# Mutating an antibody Fv against a MerR-type helix-turn-helix domain

The target is the HTH MerR-type domain of multidrug-efflux transporter 1 regulator from Bacillus subtilis.

Target sequence: YYSIGEVSKLANVSIKALRYYDKIDLFKPAYVDPDTSYRYYTDSQLIHLDLIKSLKYIGTPLEEMKKAQDL

Starting antibody Fv: VH: EVQLVESGGGLVQPGGSLKLSCAASGFTFSDYIMNWVRQAPGKGLEWVARIIDKDHLYDTYYADSVKDRFTISRDDSKNTAYLQMNNLKTEDTAVYYCARVSTKRGSGMDYWGQGTLVTVSS VL: QTVVTQEPSLTVSPGGTVTLTCGSSTGAVADGNDANWVQQKPGQAPRGLIGSNNKKFSGTPARFSGSLLGGKAALTLSGVQPEDEAEYYCLLGEKYTRVFGGGTKLTVL

Predicted structure:
């Protein structure tokens, strides 16, 4: 697992953005520690985050980005 | 050595406000997650709120029963956590405890304060 | 709404062994759950005993142990002492929320 801080550095996405993506169900952590509320992500999720960044860069609407993840 | 001391409790009418403080000592406060937990007279414990550390941008979480009425905050320079309670109801009557969350040898609330009593009564 | 269920009361003789259980309405308690056990003696503030299902906090007596049994969290006291007479709360979490059980009153007779 990677912490939210590690994902933020590796993917160049702010912690605030990652928290927002979780809140709107766009990109959810693989694990949330129940005692700390710390968010953790897998290696494969970093690949999915790159897709989200690309879709946002070209102006993809939120609902279309969610559909692309389901496929 | 670890100490948590709550203050700011008292008697308030329904619809009123109070701000609780939790003064911490004996550990590096800025490294720890802080919880508020309450206990109504003769009842069990109820988790109320959590605030996490600076590296996680002081993110906050609330029980549904207090959401939008209570605000947890902290000032790491004063080693103090706070609970702002607005629009108080009689069911908010309780002893309010602060607790730190251990990050070593298991995660969870290892040290608790002595509590401060909040009474909401007409 | 998640409900966390504990035995309301249990009785044990000094030196005996007792196990307290903690179940969730949302399903079996598993290793991915982070059960906490909290002790509260009469007229005192609560004290943490165990986190992460089975990890003792500093100062937790060796006679206390945490485990997962049959889809529930469990707290076992072996060689119970009179000072263990207290109320014991289980805390279970799901993502960002925490729910305490109703507590178990342990009587040592």
């Amino acid at each position: 697992y990677y912490s939210i801080g590690e994902v933020s550095k590796l993917a160049n996405v702010s912690i605030k953005a990652l928290r927002y993506y979780d809140k709107i169900d766009l990109f959810k952590p693989a694990y949330v520690d129940p005692d700390t509320s710390y968010r953790y992500y897998t290696d494969s999720q970093l690949i999915h985050l790159d897709l989200i960044k690309s879709l946002k860069y070209i102006g993809t609407p939120l609902e279309e980005m969610k559909k692309a993840q389901d496929l | 050595e670890v100490q948590l001391v709550e203050s700011g409790g008292g008697l308030v009418q329904p619809g009123g406000s109070l701000k609780l403080s939790c003064a911490a000592s004996g550990f590096t406060f800025s490294d720890y997650i802080m919880n508020w937990v309450r206990q109504a007279p003769g009842k069990g414990l109820e988790w109320v709120a959590r605030i996490i550390d600076k590296d996680h941008l002081y993110d906050t979480y609330y029980a549904d029963s207090v959401k939008d009425r209570f605000t947890i905050s902290r000032d790491d320079s004063k080693n103090t956590a706070y609970l702002q309670m607005n629009n108080l109801k009689t069911e908010d009557t309780a002893v309010y405890y602060c607790a730190r969350v251990s990050t070593k040898r298991g995660s969870g609330m290892d040290y608790w304060g002595q509590g401060t009593l909040v009474t909401v009564s007409s | 709404q998640t409900v966390v269920t504990q035995e309301p009361s249990l009785t044990v003789s000094p030196g005996g062994t007792v196990t307290l259980t903690c179940g969730s309405s949302t399903g079996a308690v598993a290793d991915g759950n982070d059960a906490n056990w909290v002790q509260q003696k009469p007229g005192q503030a609560p004290r943490g005993l165990i986190g992460s299902n089975n990890k003792k906090f500093s100062g937790t007596p060796a006679r206390f142990s945490g485990s997962l049994l049959g889809g529930k969290a469990a707290l076992t006291l072996s060689g119970v002492q009179p000072e263990d007479e207290a109320e014991y709360y289980c805390l279970l979490g799901e993502k960002y929320t925490r729910v305490f059980g109703g507590g178990t009153k342990l009587t040592v007779l």

The site spans the target's strands and loop from Tyr31 to Tyr40, together with Pro29 and the helical residues Lys16, Arg19 and Asp22. Numbering runs sequentially along each chain and follows no antibody scheme. All structures and binding changes here are computational predictions, not measurements.

## 1. Heavy-chain R50F/H56Y/D59Q

With these three CDR-H2 mutations, predicted affinity is just as poor as at the start. They add two aromatic side chains and remove two charges, but neither antibody settles into a reliable pose, so there are no contacts to compare. The starting sequence stays.

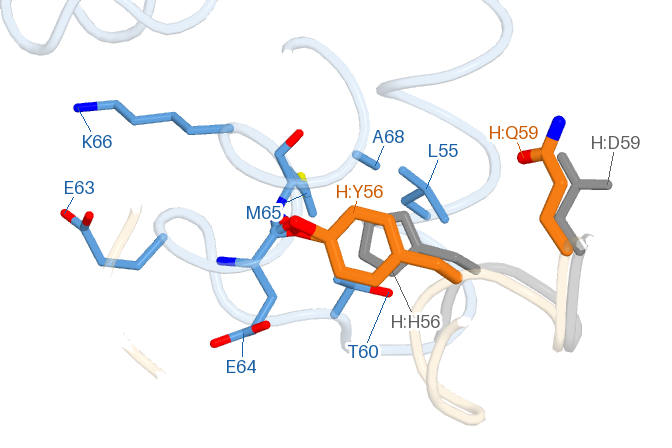
Heavy-chain H56Y/D59Q near target Thr60, Glu63 and Lys66, with the old binder laid onto the new pose, old side chains gray, new ones orange and target residues blue. Only one of the repeated predictions is pictured each time, with dashes for its possible hydrogen bonds; some don't hold up in repeat predictions, and the text doesn't count them.

## 2. Heavy-chain H56I and light-chain G32I/Y96L

Predicted affinity remains equally poor. Aliphatic side chains in CDR-H2, CDR-L1 and CDR-L3 leave the antibody's placement uncertain, and none is kept.

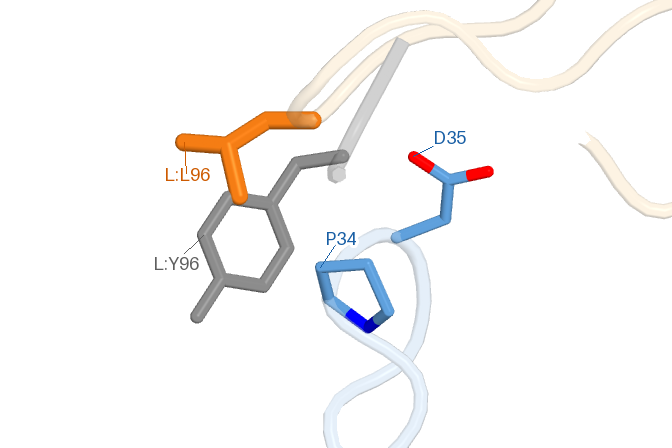
Light-chain Y96L near target Pro34 and Asp35, with the old binder laid onto the new pose.

## 3. Heavy-chain H56E

This single mutation gives higher predicted affinity, and a defined pose appears. Glu56 in CDR-H2 forms salt bridges with target Arg19 and Arg39, makes backbone-mediated hydrogen bonds with both, and rests against target Ile4 and Tyr38.

A carboxylate that reaches two arginines plausibly anchors the loop, which the neutral tyrosine and isoleucine tried here could not do by charge. This becomes the best design so far.

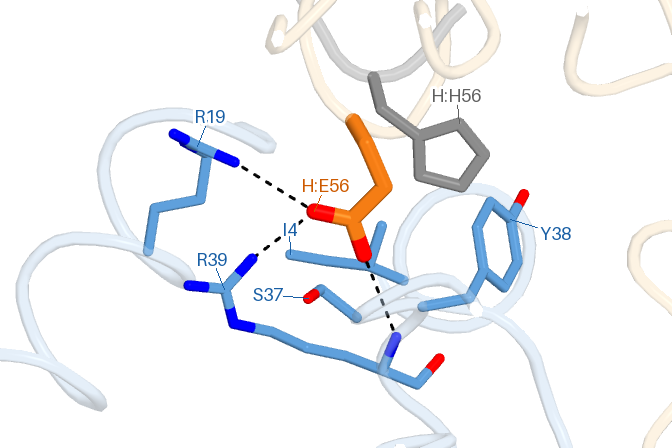
Heavy-chain H56E with target Ile4, Arg19, Tyr38 and Arg39.

## 4. Heavy-chain L57E/T103P/K104R

Predicted affinity is lower, and the pose becomes uncertain again. Beforehand, Leu57 in CDR-H2 lies against target Ile15 and Arg19. In CDR-H3, Thr103 contacts target Tyr38 and makes a backbone hydrogen bond to Tyr40, which heavy-chain Lys104 only grazes.

Proline restricts the backbone and lacks an amide hydrogen, so it may disturb CDR-H3, but the three effects cannot be separated. The design is dropped.

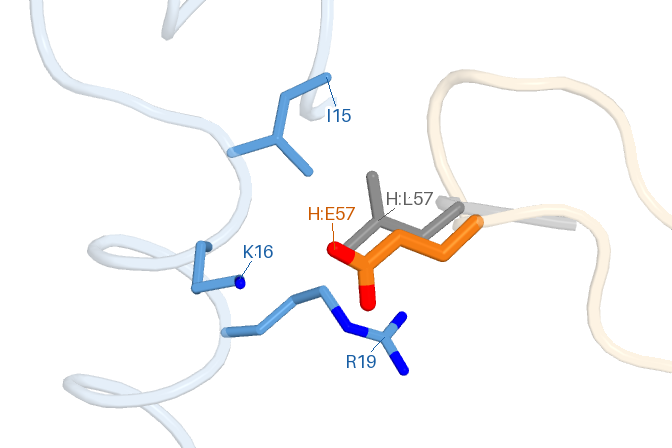
Heavy-chain L57E with target Ile15, Lys16 and Arg19.

## 5. Heavy-chain D55Y/L57T and light-chain G93W

This combination also lowers predicted affinity and leaves no dependable pose. In the best design so far, heavy-chain Asp55 touches target Gly5, heavy-chain Leu57 covers target Ile15 and Arg19, and light-chain Gly93 just reaches target Pro34. Two large rings may crowd the interface, though there are no new contacts to check this against. H56E remains the only mutation carried forward.

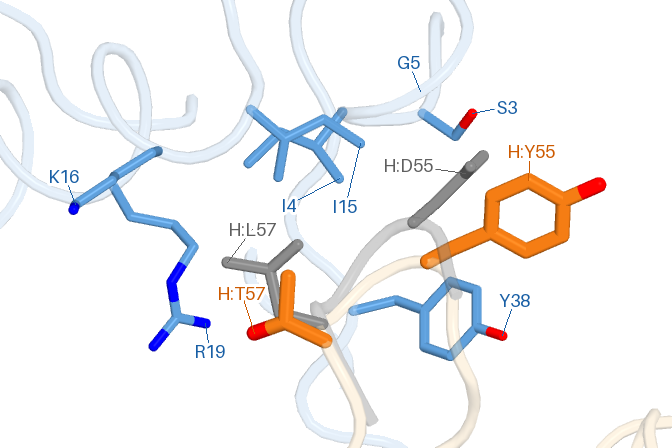
Heavy-chain D55Y/L57T with target Gly5, Ile15, Arg19 and Tyr38.

## 6. Heavy-chain L57E and light-chain D34K/K95G

Predicted affinity is higher. In CDR-L1, Asp34 sits close to the like-charged target Asp33, whereas Lys34 forms a salt bridge with it and keeps the contact with target Pro34. Heavy-chain Glu57 gives up leucine's contact with target Ile15 and adds a salt bridge to Arg19. In CDR-L3, Lys95 has no steady partner, and Gly95 merely brushes target Val32.

Elsewhere, heavy-chain Asp59 gains a salt bridge to target Arg39 and heavy-chain Arg50 a hydrogen bond to the target Pro34 backbone, while some CDR-H2 packing is lost. Better charge matching on both chains is a likely explanation, although no mutation is isolated. L57E, part of the setback in design 4, is evidently compatible with a gain. All three mutations are kept.

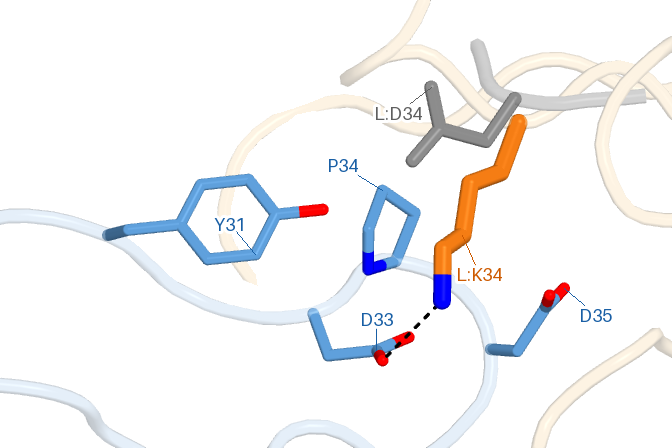
Light-chain D34K with target Tyr31, Asp33, Pro34 and Asp35.

## 7. Heavy-chain D53E/G106R and light-chain E94Y

The result is slightly higher predicted affinity. Heavy-chain Glu53 keeps aspartate's hydrogen bond to target Tyr38 and, being longer, also leans on that residue. In CDR-H3, Arg106 replaces glycine's faint contacts with packing against target Thr36 and Tyr38 and a hydrogen bond to Tyr40. Light-chain Tyr94 only skims target Pro34, where glutamate has no stable contact.

Heavy-chain Ile33 also comes against target Tyr38, so fuller coverage of this ring may account for the small gain. The three mutations go forward together.

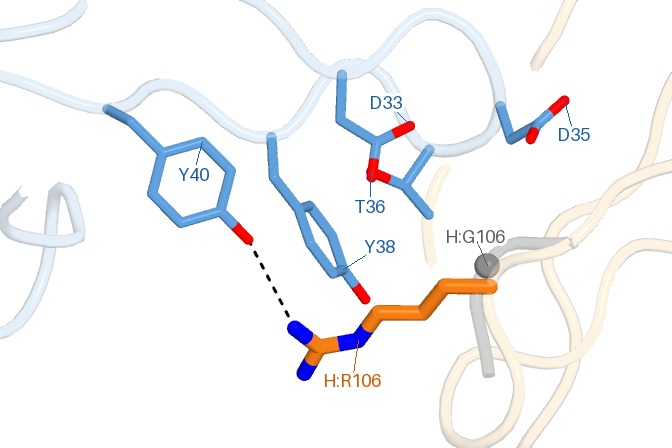
Heavy-chain G106R with target Asp35, Thr36, Tyr38 and Tyr40.

## 8. Light-chain G95Y

Predicted affinity comes out slightly lower. Where glycine hardly meets the target, this CDR-L3 tyrosine hydrogen-bonds to target Asp22 and lies against Lys28, Pro29 and Val32. However, heavy-chain Arg50 loses its packing and backbone hydrogen bond with target Asp35, and heavy-chain Ile33 leaves target Tyr38. The added contacts seem to come at the expense of the fit elsewhere, and Gly95 stays.

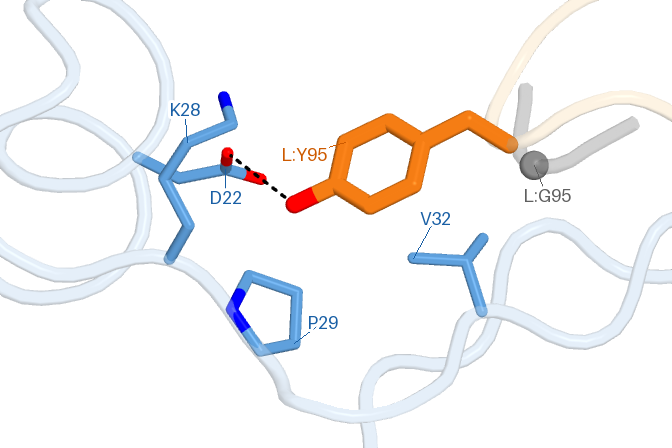
Light-chain G95Y with target Asp22, Lys28, Pro29 and Val32.

## 9. Heavy-chain R50H/V101H and light-chain Y96W

These mutations lower predicted affinity. Tyr96 in CDR-L3 hydrogen-bonds to target Asp22 and Arg39 and also fits against Val32 and Ser37, while the bulkier tryptophan holds no steady contact. Heavy-chain His50 keeps the hydrogen bond to target Ser37 but loses arginine's bonds to the backbone of Pro34 and Asp35.

Heavy-chain His101 adds a hydrogen bond to target Asp35, yet heavy-chain Glu56 and Glu57 both lose their salt bridges to target Arg19. The loss of several polar anchors probably outweighs the additions, though no single mutation can be blamed. None is kept.

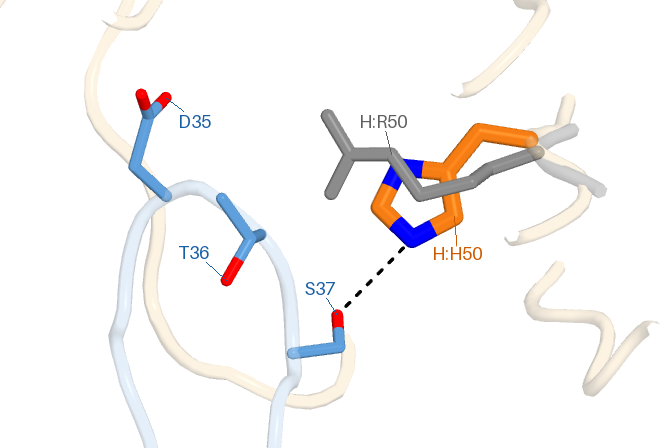
Heavy-chain R50H near target Asp35, Thr36 and Ser37, with the old binder laid onto the new pose.

## 10. Light-chain R98Q

Glutamine at this CDR-L3 position gives higher predicted affinity. Like arginine, it rests on target Pro34 and hydrogen-bonds to its backbone, and it adds a hydrogen bond to target Asp35. Elsewhere, heavy-chain Glu57 regains packing against target Arg19, and heavy-chain Arg50 loses packing against target Asp35.

Arg98 makes no salt bridge despite the nearby acids, so a shorter, neutral amide may simply fit the loop better. This is now the best design so far.

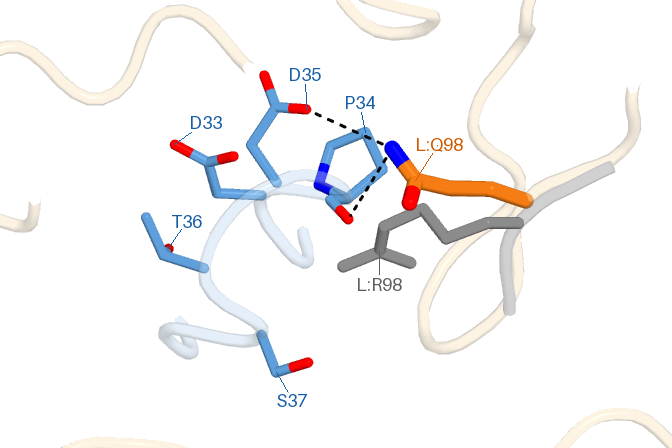
Light-chain R98Q with target Asp33, Pro34, Asp35 and Ser37.

## 11. Heavy-chain E53M

Predicted affinity is lower with methionine. Glu53 both hydrogen-bonds to target Tyr38 and packs against it, whereas Met53 scarcely reaches it. Heavy-chain Arg106 also comes away from target Thr36 and Tyr38, and new contacts around target Asp35 and Thr36 do not compensate. Aspartate and glutamate both accept a hydrogen bond here, which suggests that the tyrosine needs a polar partner. Glu53 is retained.

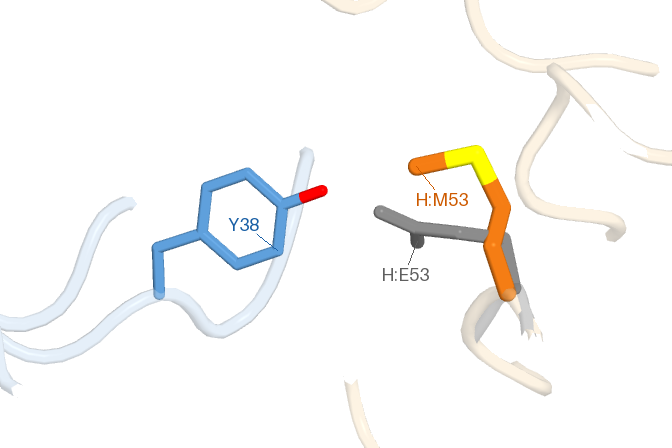
Heavy-chain E53M with target Tyr38.

## 12. Heavy-chain T103M and light-chain G93T/G95R

Predicted affinity is far lower, and the antibody can no longer be placed with confidence. The original residues touch only lightly: heavy-chain Thr103 at target Tyr38, and the two CDR-L3 glycines along target Val32 to Pro34. These slight contacts do not explain so large a loss. The glycines may provide clearance or a particular loop shape, but the CDR-H3 mutation could also contribute. The design is discarded.

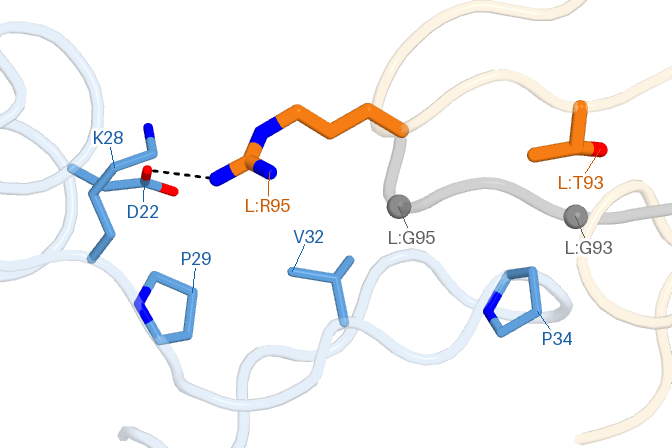
Light-chain G93T/G95R with target Asp22, Lys28, Val32 and Pro34.

## 13. Light-chain K34T

This one mutation makes predicted affinity far lower. In the best design so far, Lys34 forms salt bridges with both target Asp33 and Asp35. Threonine still touches target Pro34 and hydrogen-bonds to Asp35, but it is short and uncharged, and both bridges disappear. Farther away, heavy-chain Glu56 loses its salt bridge to target Arg19.

The result points to a strong preference for a positive charge beside these two acids, and supports a role for D34K in design 6. Lys34 stays.

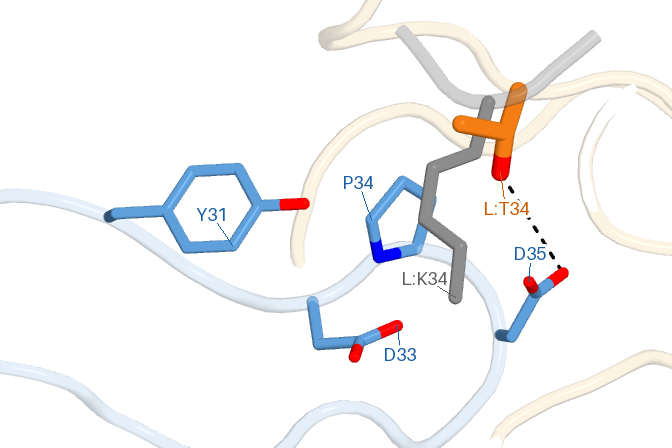
Light-chain K34T with target Tyr31, Asp33, Pro34 and Asp35.

## 14. Light-chain N36R

Again predicted affinity is much lower. Asn36 in CDR-L1 hydrogen-bonds to target Asp35, and arginine replaces that bond with a salt bridge and packing. Although the heavy chain gains some contacts, it loses those of Val101 with target Asp35, Arg106 with target Thr36, and Glu56 with target Tyr38.

The charge is complementary, but the long side chain probably forces its neighbours to rearrange around an aspartate already paired with light-chain Lys34. The mutation is not kept.

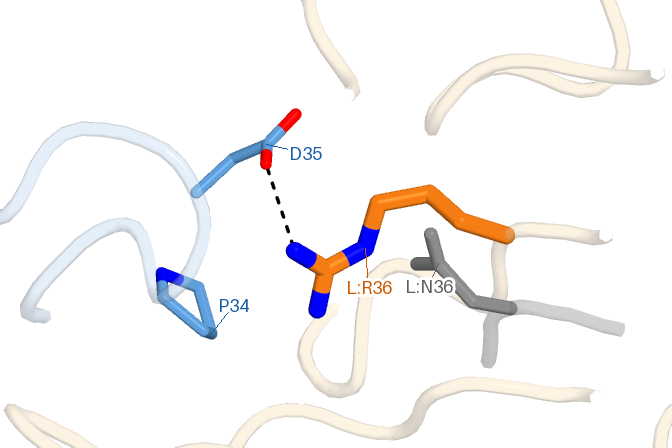
Light-chain N36R with target Pro34 and Asp35.

## 15. Light-chain N36W

Tryptophan at the same position gives lower predicted affinity than asparagine. It preserves a hydrogen bond to target Asp35 and adds packing there. Among other shifts, heavy-chain Val101 again loses target Asp35, and heavy-chain Arg50 loses its bond to the target Pro34 backbone. Two large, chemically different residues both displace Val101, which suggests limited room. Asn36 remains.

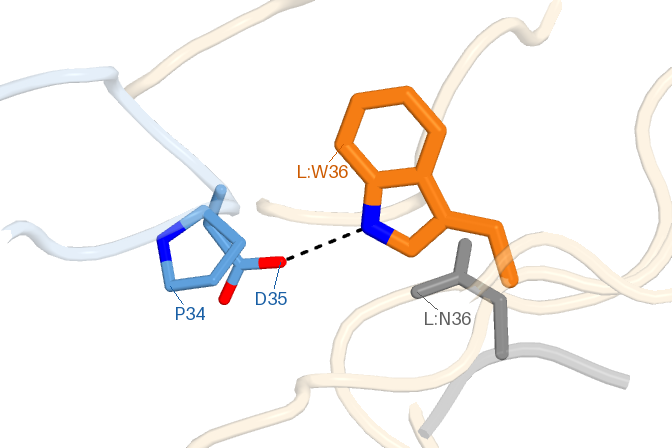
Light-chain N36W with target Pro34 and Asp35.

## 16. Heavy-chain R106G

Restoring glycine leaves predicted affinity about the same. Arginine's packing against target Thr36 and Tyr38 disappears, while heavy-chain Arg50 picks up contacts with target Asp35 and Thr36, and heavy-chain Ser107 hydrogen-bonds to target Asp35.

Either the neighbours compensate or Arg106 contributes little, a reason not to credit it with the gain in design 7. The best design so far is unchanged.

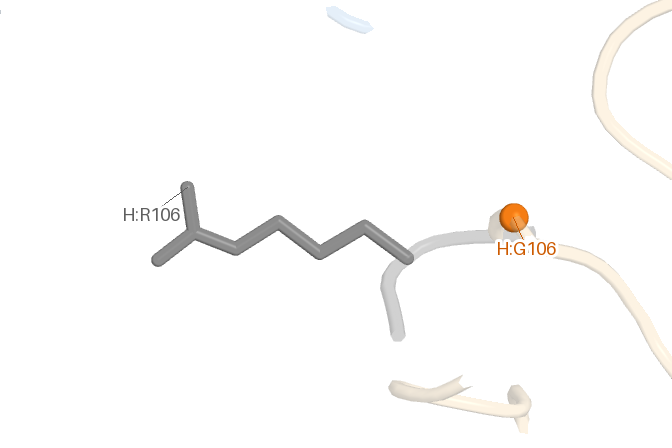
Heavy-chain R106G, with the old binder laid onto the new pose and no target residue near enough to draw.

## 17. Heavy-chain R106F

Predicted affinity is essentially unchanged. Phenylalanine does not take over arginine's contacts with target Thr36 and Tyr38 and finds no steady partner. Heavy-chain Arg50 and Ser107 gain contacts with target Asp35, perhaps offsetting losses that include the salt bridge from heavy-chain Glu56 to target Arg19. With three very different residues faring alike, position 106 appears tolerant. Arg106 is kept.

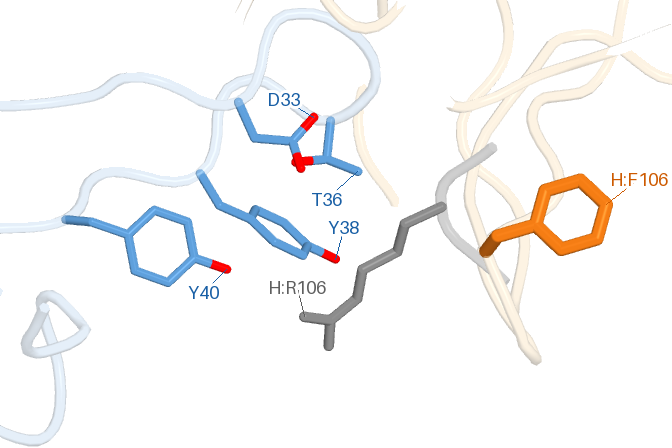
Heavy-chain R106F with target Asp33, Thr36, Tyr38 and Tyr40.

## The final design

Design 10 is the best overall, carrying heavy-chain D53E/H56E/L57E/G106R and light-chain D34K/E94Y/K95G/R98Q. Its predicted affinity is far higher than that of the starting antibody, and its interface is modelled with moderate confidence.

Final antibody Fv: VH: EVQLVESGGGLVQPGGSLKLSCAASGFTFSDYIMNWVRQAPGKGLEWVARIIEKDEEYDTYYADSVKDRFTISRDDSKNTAYLQMNNLKTEDTAVYYCARVSTKRRSGMDYWGQGTLVTVSS VL: QTVVTQEPSLTVSPGGTVTLTCGSSTGAVADGNKANWVQQKPGQAPRGLIGSNNKKFSGTPARFSGSLLGGKAALTLSGVQPEDEAEYYCLLGYGYTQVFGGGTKLTVL

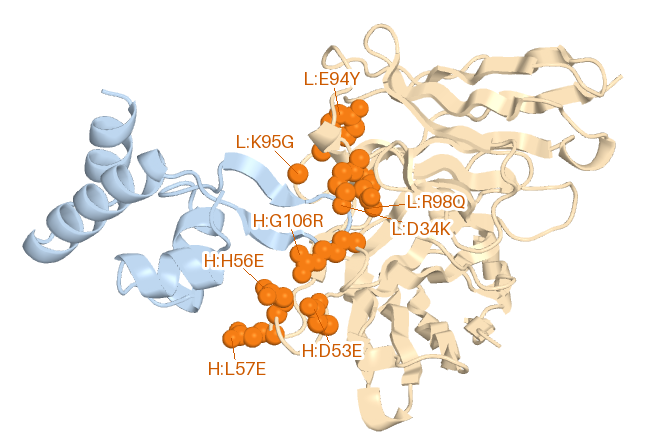
The whole final complex, with the target pale blue, the binder pale orange and the side chains that differ from the start as orange spheres.

## What this target wants from a binder

The predictions favor matching two oppositely charged patches. Target Arg19 suits an acidic CDR-H2, where heavy-chain Glu56, Glu57 and Asp59 all pair with it; only Glu56 is shown to help on its own. Target Asp33 and Asp35 suit a long, positive side chain at light-chain position 34, where lysine bridges both.

Around the target's Pro34 and Asp35, the favored partners are compact amides, light-chain Asn36 and Gln98, supported by heavy-chain Arg50 and Val101. Target Tyr38 appears to prefer a hydrogen-bond acceptor such as glutamate at heavy-chain position 53. Light-chain Tyr96 links target Asp22 and Arg39 and looks worth preserving, though it is only ever changed alongside other residues. Heavy-chain position 106 allows more freedom.

The predictions disfavor removing the positive charge at light-chain position 34, placing bulky residues at light-chain position 36, and using methionine at heavy-chain position 53. They also argue for keeping light-chain position 95 small and, less certainly, position 93. An extra contact, even a salt bridge, can accompany lower predicted affinity when the surrounding contacts are disturbed.